Substitutions in a nanobody directed at PurS

The site posed a mixed chemical problem: a helix bearing histidine, serine and glutamate lay beside strands that presented aromatic side chains and backbone hydrogen-bonding groups, so a binder had to accommodate polar and nonpolar chemistry together. The target was the phosphoribosylformylglycinamidine synthase subunit PurS from Gloeomargaritaceae, and the binder was a 121-residue nanobody.

Target sequence: MTAYRAEIFITLKPSVLDPAGTAITKGLQQQQYPGVQEVRIGKYIELTLTAADASTAHAQVEQMCQEVLTNPVIETYRFTLEAGR

Starting nanobody: QVQLQESGGGLVQAGGSLRLSCAASGRTSSIYTMGWFRQAPGTEREFVAAIVWDVGYTYYADSVKGRFTISIDKAKNTVYLQMNSLKPEDTAVYYCAASRYFSRDDLYDYWGQGTQVTVSS

A model of the two together, with the target as the first chain:
Amino acid sequence: MTAYRAEIFITLKPSVLDPAGTAITKGLQQQQYPGVQEVRIGKYIELTLTAADASTAHAQVEQMCQEVLTNPVIETYRFTLEAGR
Amino acid sequence: QVQLQESGGGLVQAGGSLRLSCAASGRTSSIYTMGWFRQAPGTEREFVAAIVWDVGYTYYADSVKGRFTISIDKAKNTVYLQMNSLKPEDTAVYYCAASRYFSRDDLYDYWGQGTQVTVSS
């Protein structure tokens, strides 16, 4: 069994409103950054797991993303996986 | 910064086979995943297959499992999609894509121009 570390990024789908991102956009525009056009907020998850090999770890991380870590109606995920020490 | 060039599309009868190629150039060292997406008229672009570049792990949409095979030739910076047992519902424009991350959504960083695949009944 080998340790793996996943870096997982979860964001709202483009069609889903992000009120916090909109508020930040307006705040930045008022504060010296008029070129800011859009800010959107997401989640970053660091996760470690053990698995027999990288292919198994990849499959498990994707299953976690699909079943636990996201609401698939409104969110999308992307990730990388690397072997740990 | 990464350029993708697809080839191999065309017209084929149902039950036939076709092999798509996608050559990557530019800053290819940043690529984690390469994949194929497809889009038929009036539909959203859908995931077909992906391969994790350095280690070669493969992932497939349920609709193509057992019929399509993704592979790479790292020396040529090229990814392939072998499409067997083609069906009329496989008709679409097929896009090659590359990303710093794995995803099944079309949030990839780089895209090719697309190549048309048409499967006649």

All structures and binding outcomes were computed, and none was tested by experiment. Residues were numbered sequentially along each chain, without an antibody numbering scheme. Every substitution was made in the binder, and each variant was built from and compared with the baseline, meaning the best design up to that point.

1. The variant p.Val52Gly/p.Phe102Ile altered CDR2 Val52, which grazed target His58, and CDR3 Phe102, which lay against target His58, Glu62 and Phe79 and paired its backbone with that of Phe79. With these substitutions, the target was predicted to find the nanobody a far looser partner. No reliable bound arrangement emerged. Lost packing around His58 was a plausible cause, although the substitutions could not be judged separately.

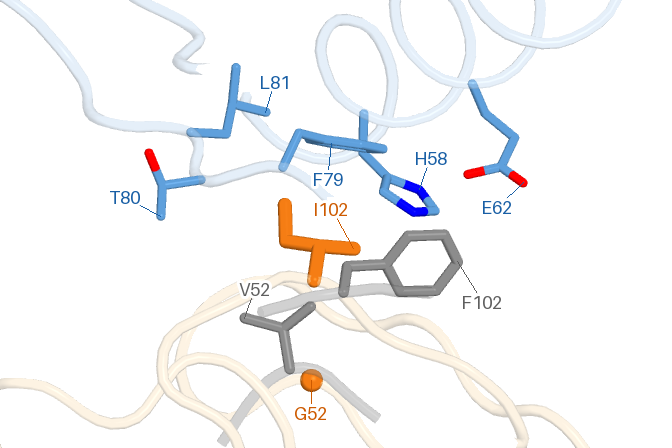
The p.Val52Gly/p.Phe102Ile sites, with old side chains in gray, new ones in orange, and target residues including His58, Glu62 and Phe79 in blue. In every panel, a dashed line is a polar contact in that particular model; only those that persist from model to model count as bonds in the text.

2. In CDR1, p.Tyr32Val replaced a tyrosine that rested on target His58 and Thr80 and hydrogen-bonded to His58 and the Leu81 backbone. By prediction, it probably impaired binding severely. The complex could not be modelled with confidence. Valine, short and without a hydroxyl, presumably could not bridge the helix and the strand.

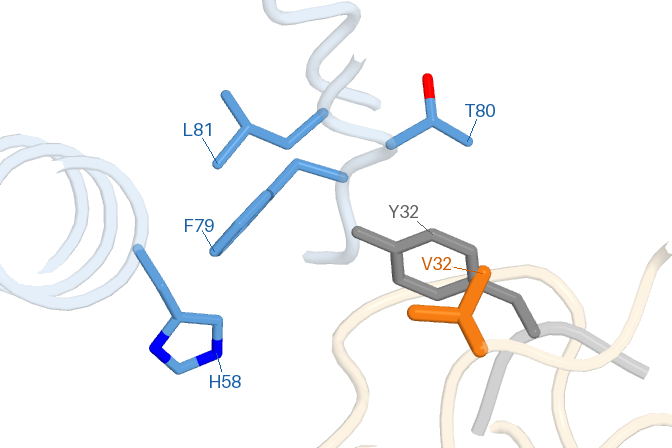
The p.Tyr32Val site with target His58, Thr80 and Leu81.

3. In CDR2, p.Tyr57Trp enlarged a ring that sat against target Ala54 and Ser55. Relative to the baseline, it lowered predicted affinity. No dependable placement was obtained, but the indole may have been too bulky for this stretch of helix.

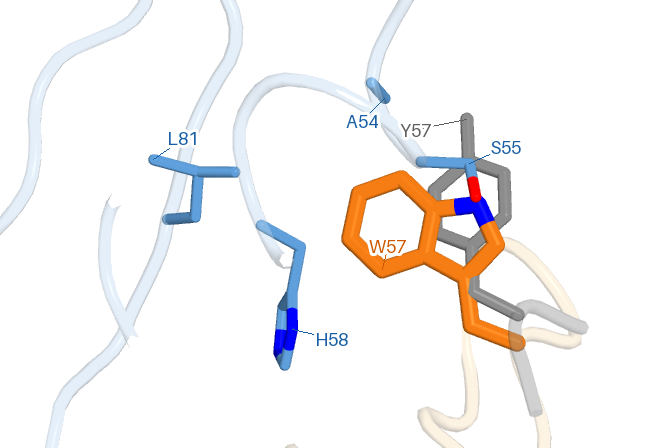
The p.Tyr57Trp site with target Ala54, Ser55 and His58.

4. The single substitution p.Phe102Ile removed the ring lying against target His58, Glu62 and Phe79. When placed in the baseline, it shifted predicted binding very unfavorably, leaving the bound geometry unresolved. It was thus damaging even with binder Val52 intact. Hydrophobicity alone seemed insufficient here, perhaps because a branched side chain could not reproduce the broad contact of a flat ring.

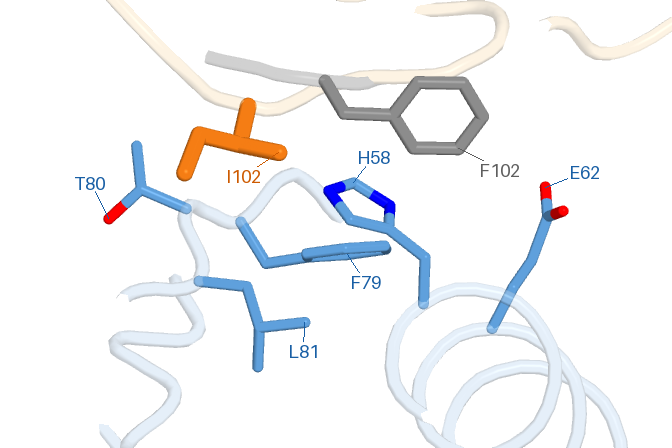
The p.Phe102Ile variant laid onto the baseline pose, with target His58, Glu62 and Phe79.

5. In CDR3, p.Asp105Leu exchanged an acid touching target Thr76 for a hydrocarbon side chain. Judged against the baseline, it conferred diminished predicted binding. The model gave no trustworthy contacts. A larger, nonpolar residue may have been poorly suited to a position beside the threonine hydroxyl.

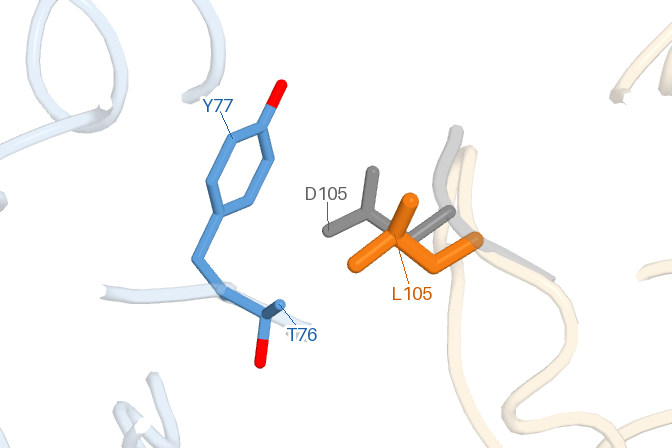
The p.Asp105Leu site with target Thr76 and Tyr77.

6. The variant p.Tyr59His/p.Tyr101Arg changed CDR2 Tyr59, which touched and hydrogen-bonded to target His58, and CDR3 Tyr101, which covered target Phe9, Arg78, Phe79 and Thr80. The target was predicted to find this nanobody a much looser partner. No convincing complex resulted. Histidine may have lacked reach, and arginine may have been repelled by target Arg78, but neither effect was isolated.

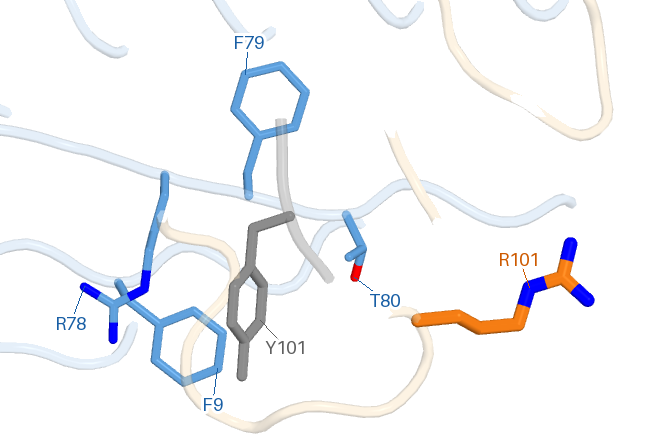
The p.Tyr101Arg site, laid onto the baseline pose, with target Phe9, Arg78, Phe79 and Thr80.

7. The variant p.Val52Leu/p.Ser103Val enlarged Val52, which skimmed target His58, and CDR3 Ser103, which skimmed target Tyr77 and Arg78. According to the calculation, the pair probably impaired binding. Leu52 settled against His58, but binder Tyr59 lost its packing there, and Val103 only brushed Arg78. Leucine may have crowded out the tyrosine, though removal of the serine hydroxyl could also have mattered.

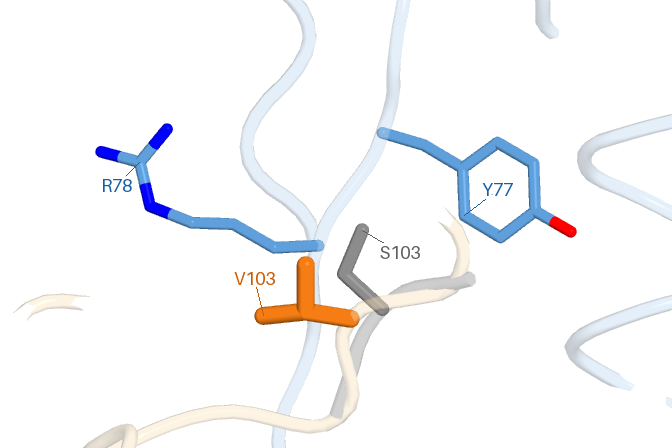
The p.Ser103Val site with target Tyr77 and Arg78.

8. In CDR3, p.Arg100Leu replaced an arginine in only marginal contact with target Thr80. Compared with the baseline, it lowered computed affinity, and the nanobody could not be positioned reliably. The direct contacts did not explain this result.

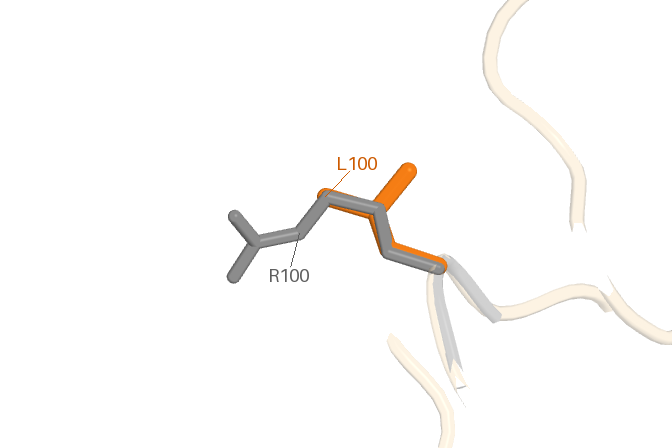
The p.Arg100Leu site, with no target residue near enough to be drawn.

9. The variant p.Tyr32Thr/p.Tyr57Ile/p.Arg104Asn involved every CDR. Tyr32 had linked target His58, Thr80 and Leu81, Tyr57 had lain on target Ala54 and Ser55, and Arg104 had formed a salt bridge with target Glu62. Placed in the baseline, the set shifted predicted binding very unfavorably. No credible arrangement was found. Shortening residue 32 might have sufficed, as in variant 2, with the missing charge pair a possible further cost.

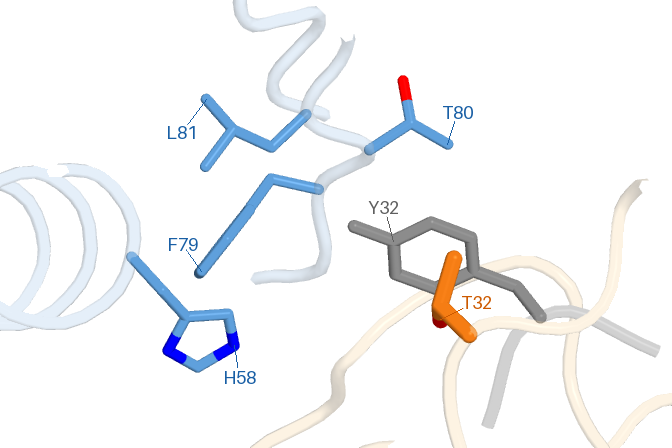
The p.Tyr32Thr site with target His58, Thr80 and Leu81.

10. In CDR2, p.Trp53Arg/p.Tyr57Gln replaced Trp53, which had no persistent target contact, and Tyr57, which lay on target Ala54 and Ser55. Judged against the baseline, the pair conferred improved predicted binding and was carried forward. Gln57 hydrogen-bonded to target Ser55 and touched both it and His58, while Arg53 made no lasting contact. Binder Val52 now packed against His58, and binder Tyr59 gained a hydrogen bond to its backbone. A slimmer polar residue at 57 may have let the loop fit the helix more closely, although an indirect contribution from Arg53 remained possible.

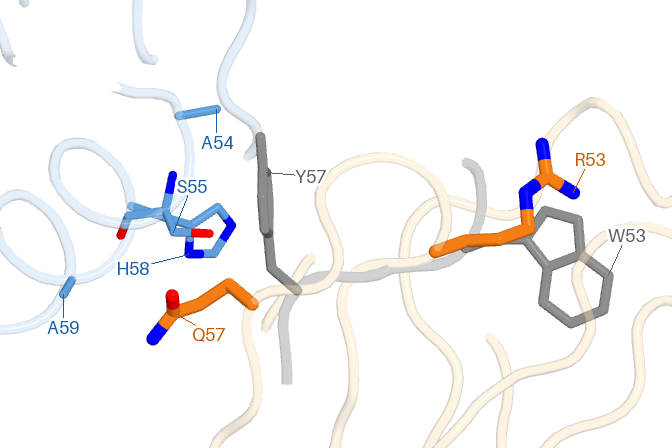
The p.Trp53Arg/p.Tyr57Gln sites with target Ala54, Ser55, His58 and Ala59.

11. The variant p.Tyr32Arg/p.Tyr59Phe changed tyrosines that each hydrogen-bonded to the target His58 side chain, with Tyr32 also bonding to the target backbone at Leu81 and Tyr59 at His58. The target was expected to find the result a far looser partner than the new baseline. Its contacts could not be established. Phenylalanine lacked the hydroxyl and arginine the ring, and either loss could have disrupted the network around His58.

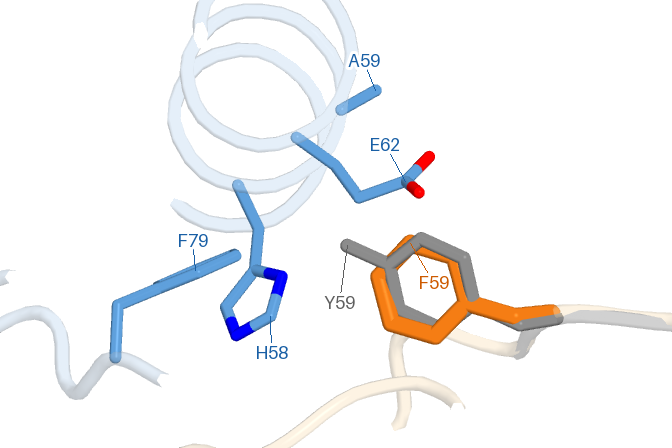
The p.Tyr59Phe site, laid onto the baseline pose, with target His58, Ala59 and Glu62.

12. In CDR3, p.Tyr101Gln/p.Phe102Lys/p.Arg104Leu replaced the rings gathered around target Phe79 and the arginine paired with target Glu62. In the model, the combination probably impaired binding greatly. No well-defined complex remained. Lysine offered a positive charge, but this apparently could not offset the combined removal of aromatic packing and the original salt bridge.

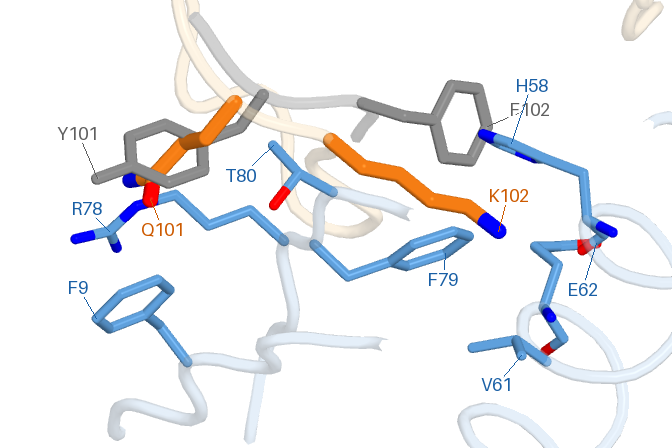
The p.Tyr101Gln/p.Phe102Lys sites, laid onto the baseline pose, with target Phe9, His58, Glu62 and Phe79.

13. The substitution p.Gln57Arg introduced a charge where glutamine had hydrogen-bonded to target Ser55 and touched Ser55 and His58. It kept predicted affinity at about the baseline level, and Gln57 was retained. Arginine made the same contacts. Binder Tyr32 exchanged its hydrogen bond to target Leu81 for packing, while binder Tyr59 gained a bond to target Glu62 but lost its packing and backbone bond at His58. These shifts may have cancelled, and position 57 seemed to accept either long polar side chain.

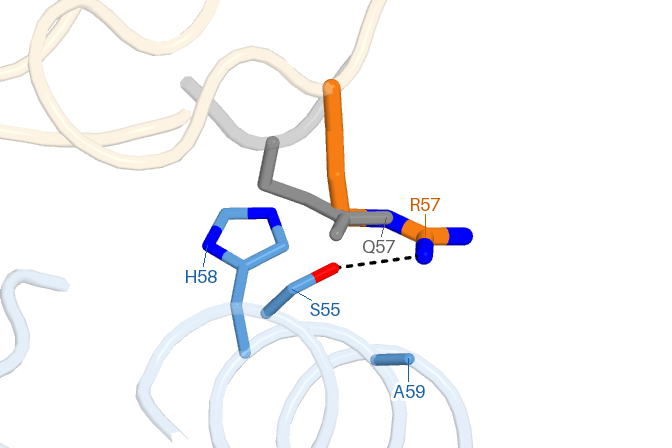
The p.Gln57Arg site with target Ser55, His58 and Ala59.

14. In CDR2, p.Val55Ser replaced a valine nestled against target Ala54 and Ser55. When placed in the baseline, it produced a large unfavorable shift in predicted binding. The new serine held no steady contact, and target His58 lost its hydrogen bond with binder Tyr32 and its packing with binder Val52 and Gln57. This small nonpolar contact therefore appeared to brace a wider part of the interface.

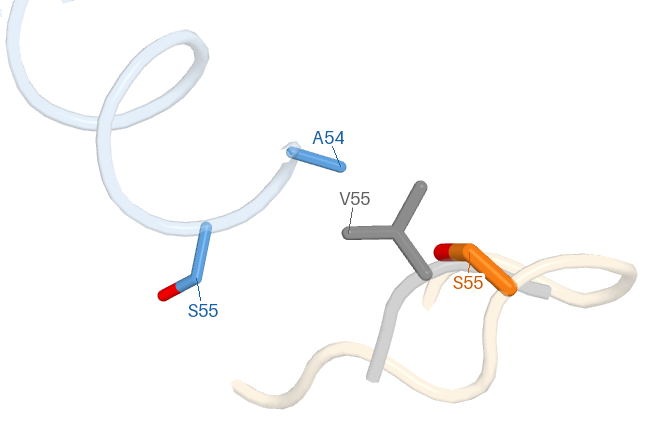
The binder p.Val55Ser site with target Ala54 and Ser55.

15. The substitution p.Asp105Ser shortened and neutralized the residue beside target Thr76. Judged against the baseline, it conferred improved computed binding and was carried forward. Ser105 still touched Thr76, so the contacts offered no explanation. Taken with variant 5, the result suggested a preference for a small polar residue, since removing the charge with leucine had not helped.

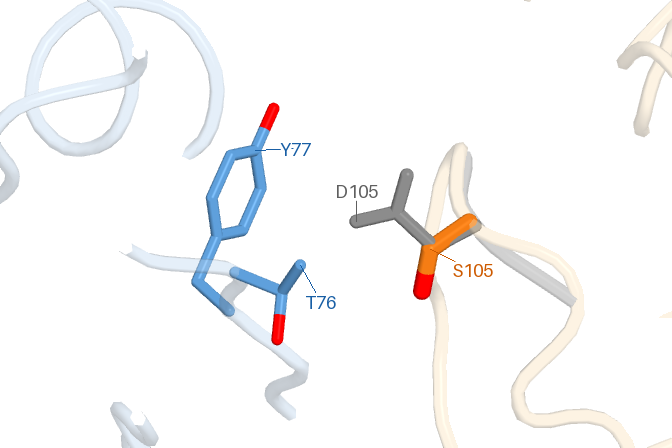
The p.Asp105Ser site with target Thr76 and Tyr77.

16. The variant p.Thr33Ser/p.Val55Ile/p.Phe102Tyr changed CDR1 Thr33, which lacked a steady target contact, Val55, which touched target Ala54 and Ser55, and Phe102, which lay on target His58, Glu62 and Phe79. The target was predicted to find this nanobody a tighter partner, and it became the baseline. Ile55 additionally reached target Leu81. Tyr102 preserved the ring contacts and backbone pairing while adding a hydrogen bond to Glu62, and Ser33 remained unengaged. Both additions plausibly helped, but no single substitution could be credited.

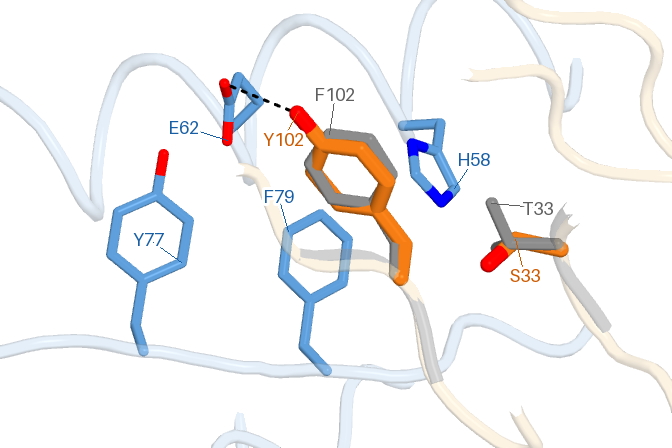
The p.Thr33Ser/p.Phe102Tyr sites with target His58, Glu62, Tyr77 and Phe79.

17. The variant p.Ile55Val/p.Gln57Tyr/p.Tyr102Phe restored starting residues where Ile55 had touched target Ala54, Ser55 and Leu81, and Gln57 and Tyr102 had hydrogen-bonded to target Ser55 and Glu62, respectively. Relative to the baseline, it sharply lowered predicted affinity. Val55 only grazed Ala54, and Phe102 lost the Glu62 bond and its packing on target His58. Tyr57 touched Ser55 and His58 and bonded to the Ser55 backbone, but binder Tyr59 lost its His58 backbone bond and Glu62 packing. Together, the reversions seemed to loosen the fit along the helix.

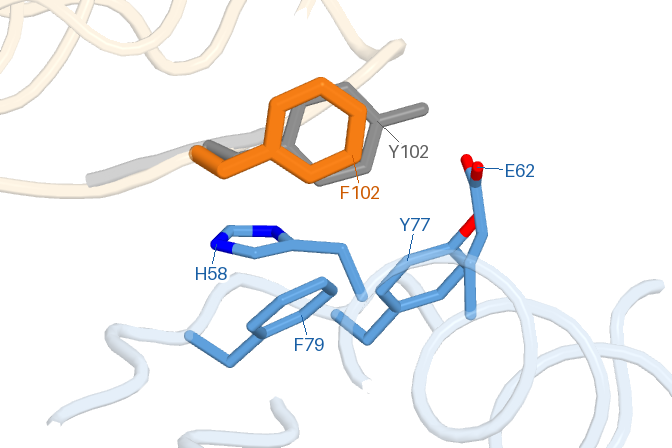
The p.Tyr102Phe site with target His58, Glu62, Tyr77 and Phe79.

18. The variant p.Tyr32Lys/p.Ser103Tyr/p.Arg104Tyr altered the bridge between target His58 and Leu81, a serine that by now bonded to the target Tyr77 backbone and touched Arg78, and the charge partner of target Glu62. The calculation indicated that it probably impaired binding severely. No bound structure could be trusted. Loss of Tyr32 was again a likely contributor, and the new CDR3 rings may have been too bulky.

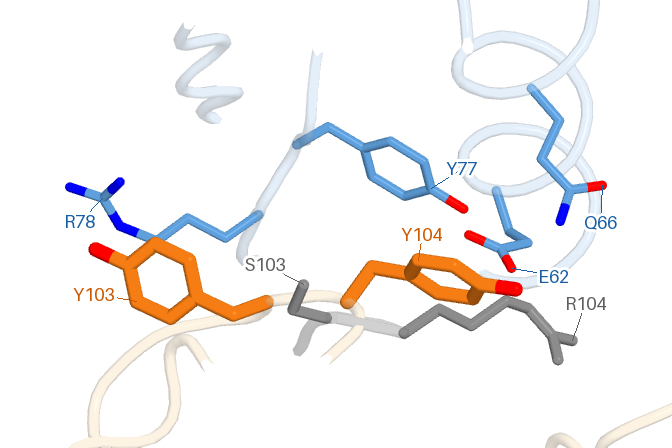
The p.Ser103Tyr/p.Arg104Tyr sites, laid onto the baseline pose, with target Glu62, Gln66, Tyr77 and Arg78.

19. The substitution p.Tyr59Phe removed only the hydroxyl from a residue that touched target His58 and Glu62 and hydrogen-bonded to the His58 side chain and backbone. Placed in the baseline, it shifted predicted binding very unfavorably. Phe59 retained only packing on His58. Binder Ile55 withdrew from target Ser55 and Leu81, and binder Gln57 from His58, suggesting that the hydroxyl had held CDR2 in register.

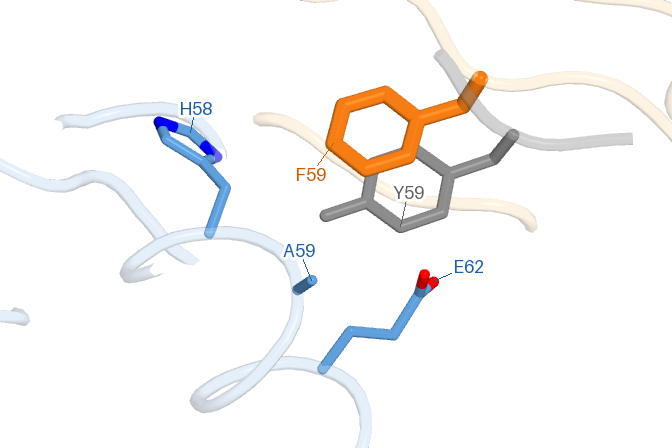
The p.Tyr59Phe site with target His58, Ala59 and Glu62.

The best design overall was variant 16, which carried p.Thr33Ser/p.Trp53Arg/p.Val55Ile/p.Tyr57Gln/p.Phe102Tyr/p.Asp105Ser. Its interface was modelled with confidence, and its predicted binding was far better than that of the starting nanobody.

Final nanobody: QVQLQESGGGLVQAGGSLRLSCAASGRTSSIYSMGWFRQAPGTEREFVAAIVRDIGQTYYADSVKGRFTISIDKAKNTVYLQMNSLKPEDTAVYYCAASRYYSRSDLYDYWGQGTQVTVSS

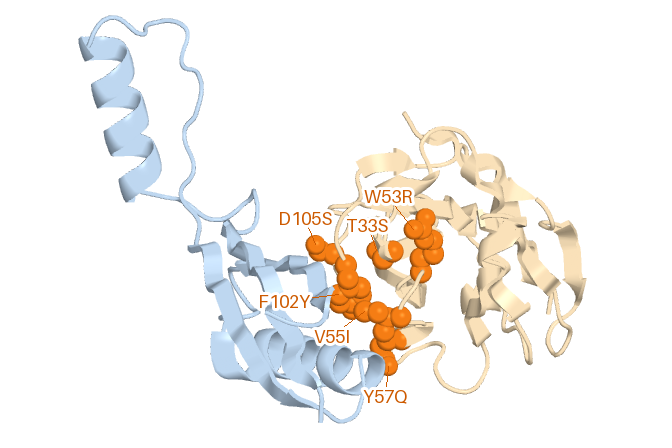
The whole final complex, with the target in pale blue, the binder in pale orange, and side chains that differ from the start as orange spheres.

The predictions favored a binder that surrounded target His58 with aromatic rings and hydrogen bonds. Single substitutions most strongly supported binder Tyr32, which reached across to the target Leu81 backbone, Tyr59 with its hydroxyl, a ring at 102 beside target Phe79, and a nonpolar residue at 55. Isoleucine at 55 and tyrosine at 102 were favored as part of a group. Binder position 57 suited a flexible hydrogen-bond donor, either glutamine or arginine, and 105 suited serine. Binder Tyr101 on the target strands, Ser103 at the target Tyr77 backbone and Arg104 opposite target Glu62 completed the interface, along with Val52 at His58, although these were varied only in combination. The predictions argued against branched aliphatic residues at binder positions 32 and 102, phenylalanine at 59, serine at 55, tryptophan at 57, and leucine at 100 or 105.